# Designing a nanobody against acylphosphatase

The target is acylphosphatase from Gammaproteobacteria: MTKRTIRVRVSGHVQGVGYREFVRRHAERWGLTGHAINQDDGAVEVIACGEATAIAELIDLLWEGPPAADVIEVSVEEATLIAPASFTTS

The starting nanobody, numbered sequentially rather than by an antibody scheme: QVQLVETGGGLVQTGGSLRLSCKASGRTDSIYAVGWFRQAPGKERDFVAKIRWSSGSTTYADSVKGRFTISRDNASNMVYLLMNNLKPEDTAVYYCAALVERIITPRTSIFRIYWGQGTQVTVSS

Backbone model:
Amino acid sequence: MTKRTIRVRVSGHVQGVGYREFVRRHAERWGLTGHAINQDDGAVEVIACGEATAIAELIDLLWEGPPAADVIEVSVEEATLIAPASFTTS
Amino acid sequence: QVQLVETGGGLVQTGGSLRLSCKASGRTDSIYAVGWFRQAPGKERDFVAKIRWSSGSTTYADSVKGRFTISRDNASNMVYLLMNNLKPEDTAVYYCAALVERIITPRTSIFRIYWGQGTQVTVSS
Repeated sequence: MTKRTIRVRVSGHVQGVGYREFVRRHAERWGLTGHAINQDDGAVEVIACGEATAIAELIDLLWEGPPAADVIEVSVEEATLIAPASFTTS
Repeated sequence: QVQLVETGGGLVQTGGSLRLSCKASGRTDSIYAVGWFRQAPGKERDFVAKIRWSSGSTTYADSVKGRFTISRDNASNMVYLLMNNLKPEDTAVYYCAALVERIITPRTSIFRIYWGQGTQVTVSS
């Protein structure tokens, strides 16, 4: 059993297109906790914590996005500090 | 760093089949996944199918499940989309896209999306 926490920055046309809710819905289905937060520069930050296999599924999902999104780049960093109880958006 | 070229588009009748091909070249050893997207005139670009490079795991949009099959040829860096039982609503420009991983540090990776130029698929009724 291997838990991971990642911090992700998603850039492109990803705000105002339902991206955060798209991520939250799938994260909850896979048992991931964390958040998806709009950033001032137009990116979305995703923090996700859970099983390594679920994290891999999330990474695959992030470049799809909902129909209106246009993902250019996804930056993934391993993180060690935050273990939230649920998955939220803001 | 990665170039993608799509081929295999064309005009086909309803119920017909086409196979799209995507040739990846350049720094292909870092490909994480390849997928197909499509965009019909006046519509947003939609996900169609993807395949994880290392595992071969596949994912499909609900609208194409059971009709389309994505596959890869390990030896040639080719990805295929076999499209069966085509319908007029499948008419679109189909784009191949590659998700390429660059490891920046042991703890940090950047994934970038590279796009092909697209190939037209037209399904006549």

All structures and binding effects described here are computed predictions, not measurements.

## The target's helix and nearby strand

Trial 1. What happens when the binder's lysine 50, in CDR2, changes to arginine?

Prediction: The edit is predicted to be neutral, and Lys50 stays. Either residue rests against target Asp60 and Trp63 and forms a salt bridge with target Glu64. Arginine loses the hydrogen bond to the Asp60 backbone, so the shared positive charge may matter more than that bond.

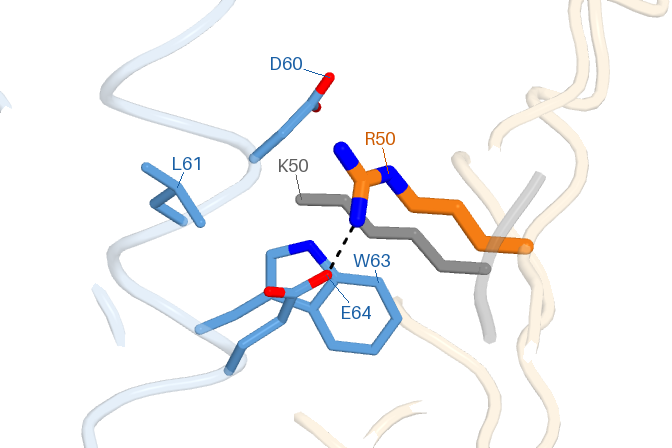
Lysine 50 (gray) to arginine (orange), with target Asp60, Leu61, Trp63 and Glu64 (blue). Throughout, dashed lines are the polar contacts of just the one model drawn; the description keeps to bonds found in a majority of the models.

Trial 2. What follows from changing alanine 33 to leucine in CDR1 and serine 109 to threonine in CDR3?

Prediction: The pair is predicted to improve binding and is carried forward. Leu33 meets target Trp63 as alanine did, Thr109 keeps the backbone hydrogen bond with target Val76, and binder Tyr32 gains a hydrogen bond to target Asp60. Leucine offers more nonpolar surface and threonine favors an extended strand, so either could contribute.

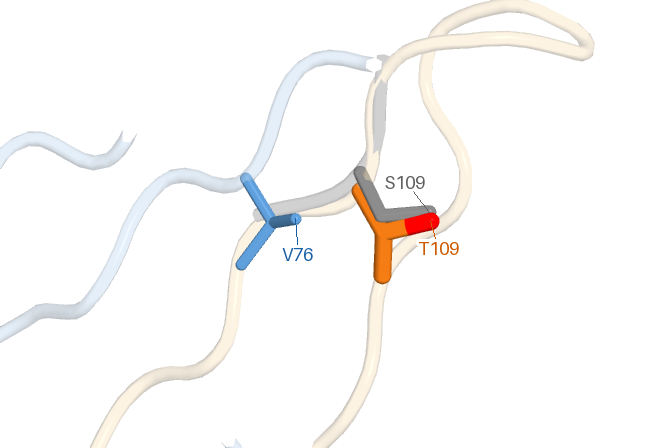
Serine 109 to threonine, beside target Val76.

Trial 3. How does the design respond to isoleucine 110 to valine in CDR3?

Prediction: By the score it is level with the best design so far, which keeps Ile110. Valine is one carbon smaller but still reaches target Glu73 and Ser75. Binder Lys50 loses its hydrogen bond to the target's Asp60 backbone, at no evident cost.

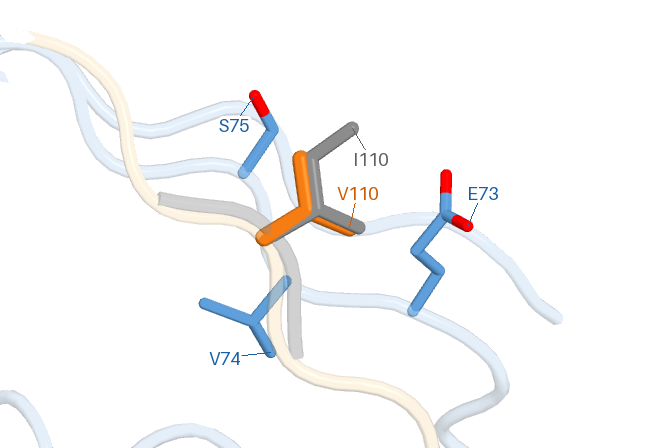
Isoleucine 110 to valine, with target Glu73, Val74 and Ser75.

Trial 4. What if CDR2 takes both lysine 50 to arginine and arginine 52 to tyrosine?

Prediction: The variant is far inferior by the score and is dropped. It cannot be placed reliably on the target, so its contacts are unknown. Previously, Lys50 and Arg52 formed salt bridges with target Glu64 and Asp60, respectively. Since Arg50 alone was tolerated earlier, the lost charge at 52 is the likelier cause, though it is not tested separately.

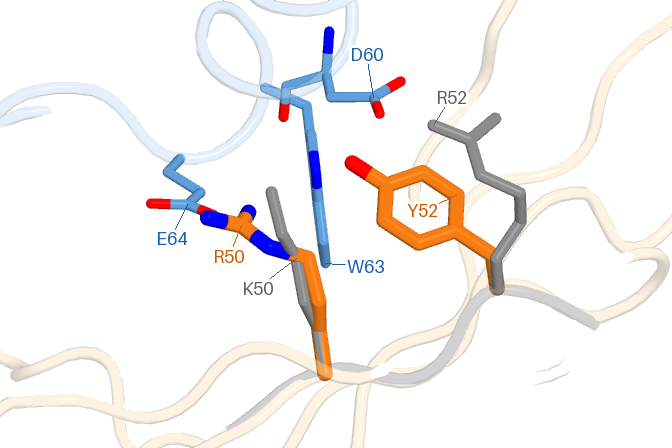
Lysine 50 to arginine and arginine 52 to tyrosine, laid onto the earlier design's pose beside target Asp60, Trp63 and Glu64.

Trial 5. What does glycine 35 to leucine do in CDR1?

Prediction: It is predicted to be strongly beneficial and joins the best design so far. Like glycine, Leu35 only grazes target Trp63, but the surrounding contacts change. Binder Phe111 now meets Trp63, binder Leu33 and Phe37 no longer do, and binder Glu44 gains a hydrogen bond to the target's Ala68 backbone. The added side chain may fill space in the binder and reseat the interface.

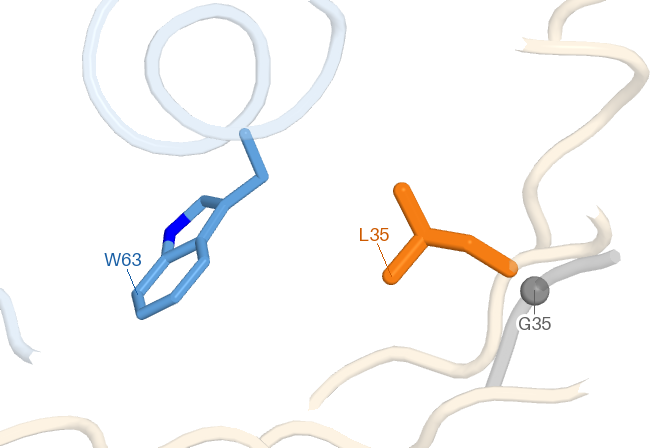
Glycine 35 to leucine, near target Trp63.

Trial 6. With Leu35 in place, what is the effect of isoleucine 110 to valine?

Prediction: Binding is predicted to be about unchanged, and the edit is not kept. Both side chains lie against target Glu73 and Ser75, suggesting that isoleucine's extra carbon adds little on this polar surface.

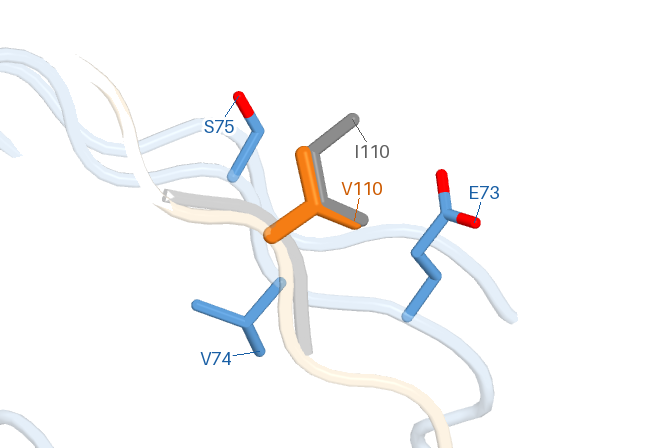
Isoleucine 110 to valine, alongside target Glu73, Val74 and Ser75.

Trial 7. How does valine 34 to methionine, in CDR1, fare?

Prediction: This edit is predicted to impair binding, so Val34 remains. Neither residue makes lasting contact with the target, yet binder Glu44 loses its hydrogen bond to the target's Ala68 backbone. This position usually faces a nanobody's core, where a longer side chain could shift the binding surface.

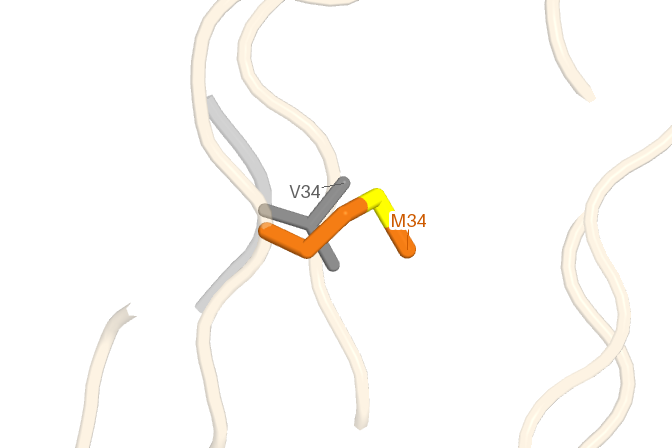
Valine 34 to methionine, with no target residue close enough to be drawn.

Trial 8. What comes of combining valine 34 to methionine with isoleucine 110 to valine?

Prediction: The combination is inferior by the score and is set aside. Met34 stays clear of the target and Val110 retains target Glu73 and Ser75, while binder Phe111 loses its packing against target Val74. The two preceding trials point to methionine as the source of the cost.

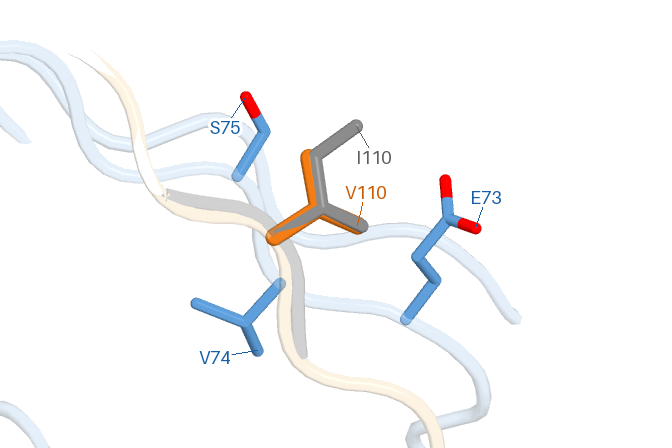
Isoleucine 110 to valine in the double variant, with target Glu73, Val74 and Ser75.

## The CDR3 strand and the neighboring loops

Trial 9. What results from arginine 52 to lysine in CDR2 with threonine 108 to tyrosine in CDR3?

Prediction: The variant is superior by the score and becomes the best design so far. Lys52 preserves the salt bridge with target Asp60 and also fits against that residue. Where threonine only skimmed the target's strand, the broad ring of Tyr108 lies on Ser75 and Glu77. Binder Ile110 and Phe111 give up packing against target Ser75 and Val74, respectively. Both edits add contact, so neither can take sole credit.

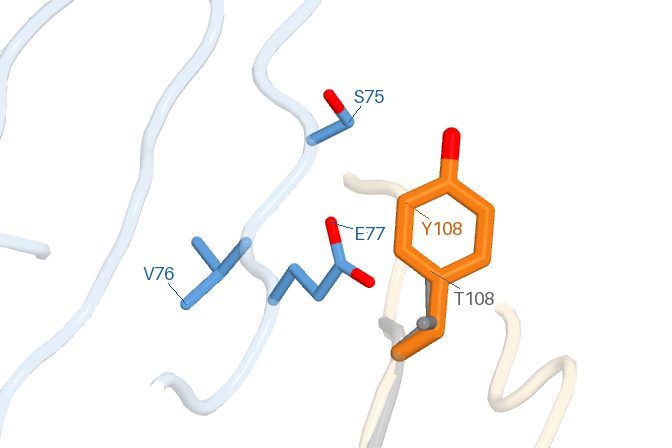
Threonine 108 to tyrosine, with target Ser75, Val76 and Glu77.

Trial 10. How do leucine 33 to valine in CDR1 and arginine 107 to histidine in CDR3 affect the design?

Prediction: They are predicted to be strongly deleterious and are discarded. Leu33 by now rests against target Asp60, a contact the shorter valine does not hold. Binder Tyr32 loses its hydrogen bond and packing with Asp60, and binder Glu44 loses its packing with target Ala68. His107 keeps the backbone pairing and contact with target Glu78 but lacks arginine's additional hydrogen bond to that backbone. Either site could account for the decline.

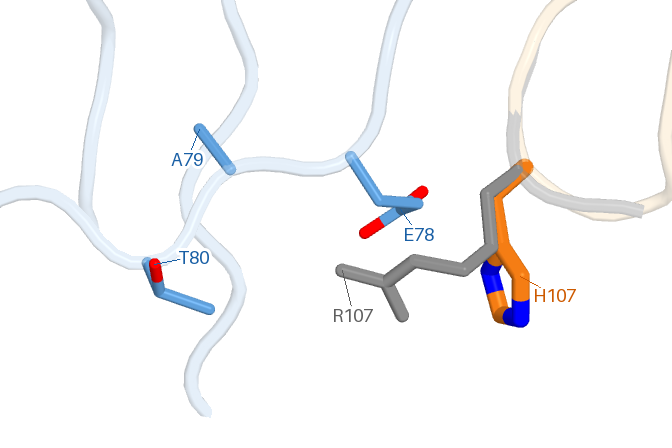
Arginine 107 to histidine, with target Glu78, Ala79 and Thr80.

Trial 11. What about leucine 33 to alanine, together with arginine 102 to tyrosine in CDR3?

Prediction: These edits are predicted to impair binding greatly, and neither is kept. Ala33 loses the contact with target Asp60, while position 102 has no persistent target contact before or after. The parallel with Val33 suggests that leucine's reach matters, although an indirect effect of Tyr102 on the loop is also possible.

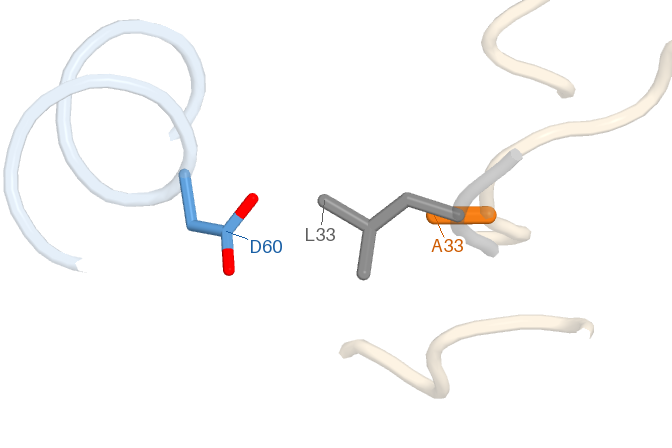
Leucine 33 to alanine, near target Asp60.

Trial 12. What happens with threonine 59 to histidine in CDR2 and isoleucine 113 to tryptophan in CDR3?

Prediction: The result is far inferior by the score and is not adopted. His59 loses threonine's faint contact with target Glu64. Trp113 keeps isoleucine's contacts with target Trp63 and Ile72, reaches target Val71 and adds a hydrogen bond to the Trp63 backbone. Binder Ile110 regains target Ser75, and binder Leu33 trades target Asp60 for Trp63. Binder Tyr32 and Glu44, however, lose packing with target Asp60 and Pro67, respectively. The bulky ring may gain local contacts at the expense of the wider fit, though His59 could contribute.

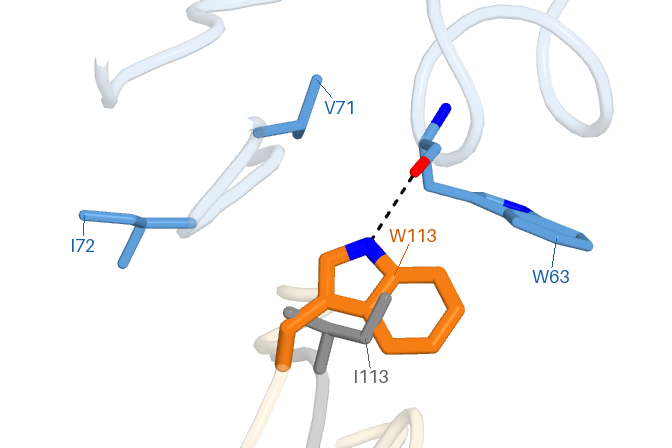
Isoleucine 113 to tryptophan, with target Trp63, Val71 and Ile72.

Trial 13. What is the effect of threonine 59 to methionine with tyrosine 108 to leucine?

Prediction: The pair is predicted to be deleterious and is left behind. Met59, like threonine, only brushes target Glu64. Leu108 holds target Glu77 but releases Ser75, which binder Ile110 picks up. Leucine may cover the strand less well than a flat ring, but its effect is not separated from methionine's.

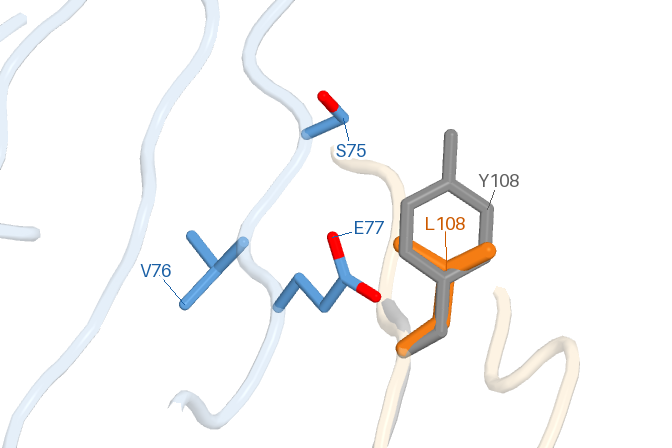
Tyrosine 108 to leucine, with target Ser75, Val76 and Glu77.

## CDR3 along target residues 72 to 78

Trial 14. How does the binder fare with isoleucine 110 to leucine and isoleucine 113 to valine?

Prediction: Binding is predicted to be greatly impaired, so both isoleucines stay. Leu110 touches target Ser75 as well as Glu73, and Val113 retains the contacts with target Trp63 and Ile72, including the backbone bond. These contacts do not explain the loss. Valine may fill its site less fully, or leucine may support the strand less well.

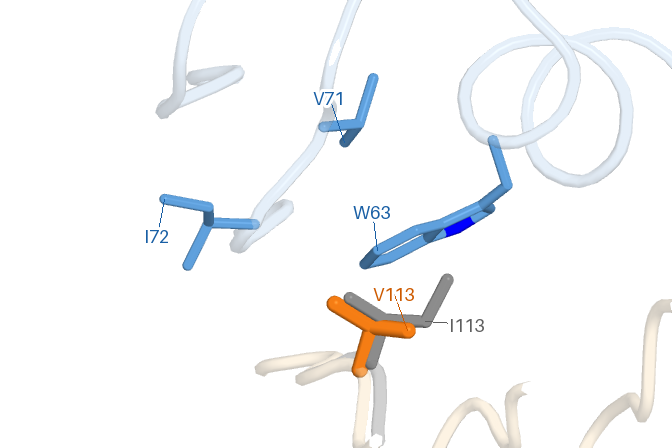
Isoleucine 113 to valine, with target Trp63, Val71 and Ile72.

Trial 15. What does isoleucine 113 to threonine do alone?

Prediction: It is predicted to be strongly deleterious and is rejected. Ile113 sits against target Trp63 and Ile72 and pairs with the Ile72 backbone, whereas the variant yields no dependable model of the complex. A smaller side chain with a hydroxyl group probably suits this nonpolar patch poorly.

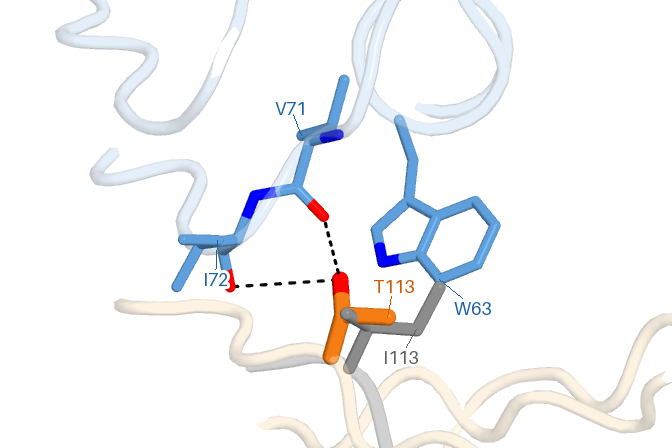
Isoleucine 113 to threonine, with target Trp63, Val71 and Ile72.

Trial 16. What follows from isoleucine 104 to arginine and threonine 109 to glutamine?

Prediction: By the score this variant is inferior, and it is dropped. Position 104 holds no stable target contact in either form, and Gln109 keeps the backbone bond with target Val76. Binder Ile110 regains target Ser75, but binder Phe111 loses its nonpolar contacts with target Ile59 and Val76. That loss may explain the outcome, whichever edit causes it.

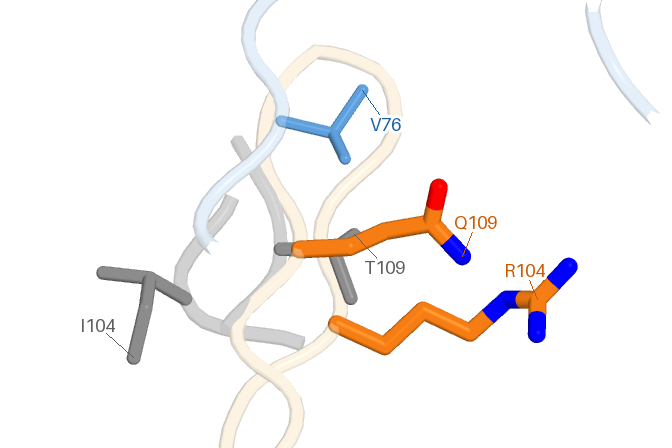
Threonine 109 to glutamine and isoleucine 104 to arginine, with target Val76.

Trial 17. How does isoleucine 113 to leucine compare?

Prediction: The edit is predicted to impair binding, and Ile113 is retained. Leucine still meets target Trp63 and pairs with the backbone of target Ile72, but no longer nestles against Ile72. Because the two side chains are equally large and both nonpolar, the position of the branch appears to matter.

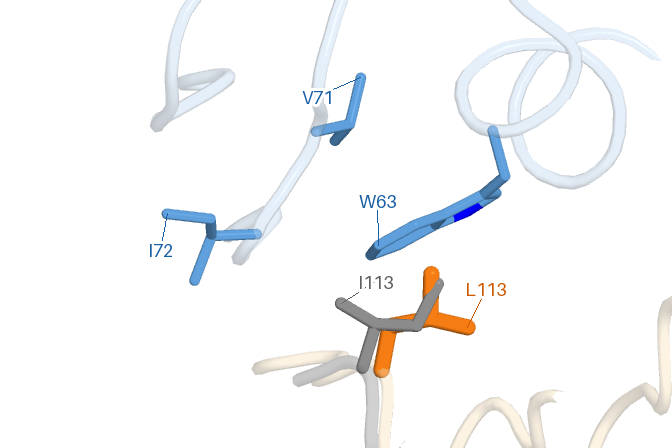
Isoleucine 113 to leucine, with target Trp63, Val71 and Ile72.

Trial 18. What comes of arginine 107 to asparagine?

Prediction: The change is predicted to be neutral, leaving Arg107 in place. Asparagine keeps the backbone pairing and contact with target Glu78, losing only the additional hydrogen bond. His107 lost the same bond in trial 10, which makes Val33 the stronger suspect there without clearing histidine.

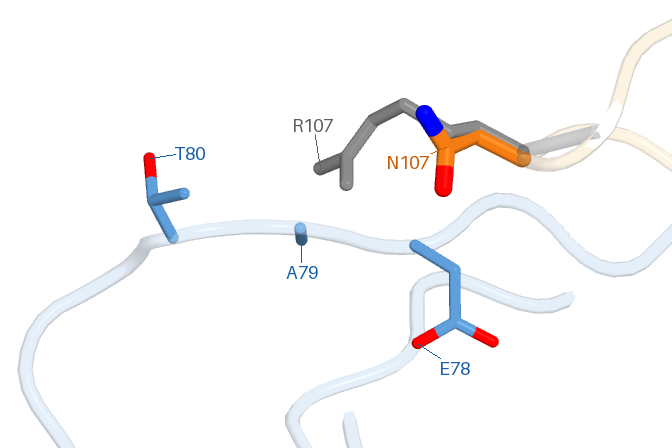
Arginine 107 to asparagine, with target Glu78, Ala79 and Thr80.

Trial 19. What is the effect of tyrosine 108 to proline?

Prediction: The variant is far inferior by the score and is not kept. Its position on the target is too uncertain to assign contacts. Proline removes the aromatic ring that covered target Ser75 and Glu77. Since threonine and leucine both allowed a defined complex, proline's constrained backbone probably also disturbs the strand pairing on either side.

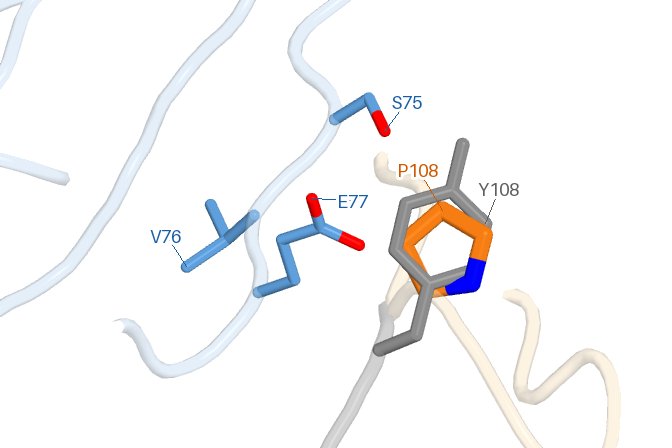
Tyrosine 108 to proline, with target Ser75, Val76 and Glu77.

## The whole interface

The best design overall comes from trial 9: QVQLVETGGGLVQTGGSLRLSCKASGRTDSIYLVLWFRQAPGKERDFVAKIKWSSGSTTYADSVKGRFTISRDNASNMVYLLMNNLKPEDTAVYYCAALVERIITPRYTIFRIYWGQGTQVTVSS

It carries alanine 33 to leucine, glycine 35 to leucine, arginine 52 to lysine, threonine 108 to tyrosine and serine 109 to threonine. It is far superior to the start by the score, and its interface is modelled with confidence.

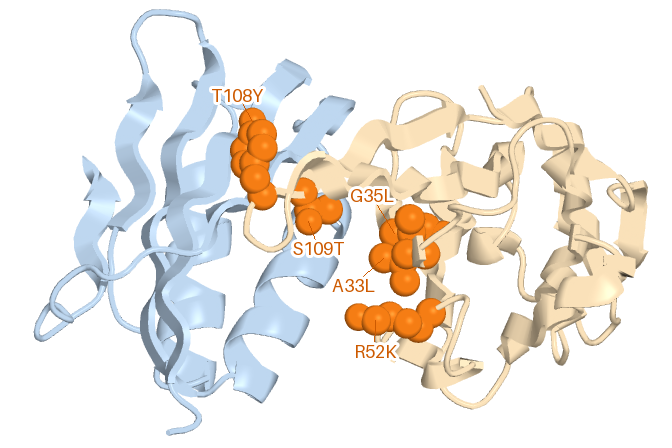
The final complex, with the target pale blue, the binder pale orange and the side chains that differ from the start as orange spheres.

Along the target's strand, the predictions favor an extended CDR3 whose residues 107, 109, 111 and 113 pair through their backbones with target Glu78, Val76, Val74 and Ile72. Binder Leu99, Phe111 and Ile113 supply nonpolar contact around target Trp63, with isoleucine the preferred residue at 113. The favored design has an aromatic ring at 108 and threonine at 109, while 107 tolerates asparagine and 110 tolerates valine.

At the target's helix, they favor positive side chains at binder positions 50 and 52, facing Glu64 and Asp60. Binder Tyr32 and Leu33 also meet Asp60, and leucine in place of glycine at 35 gives the clearest gain from a single edit. In the framework, Glu44 meets target Pro67 and Ala68, Arg45 pairs with target Asp70, and Phe47 lies against target Glu64.

The predictions disfavor methionine at binder position 34, proline at 108, and threonine or leucine at 113. On the weaker evidence of paired edits, they also disfavor shortening Leu33, removing the charge at 52, and placing valine or tryptophan at 113.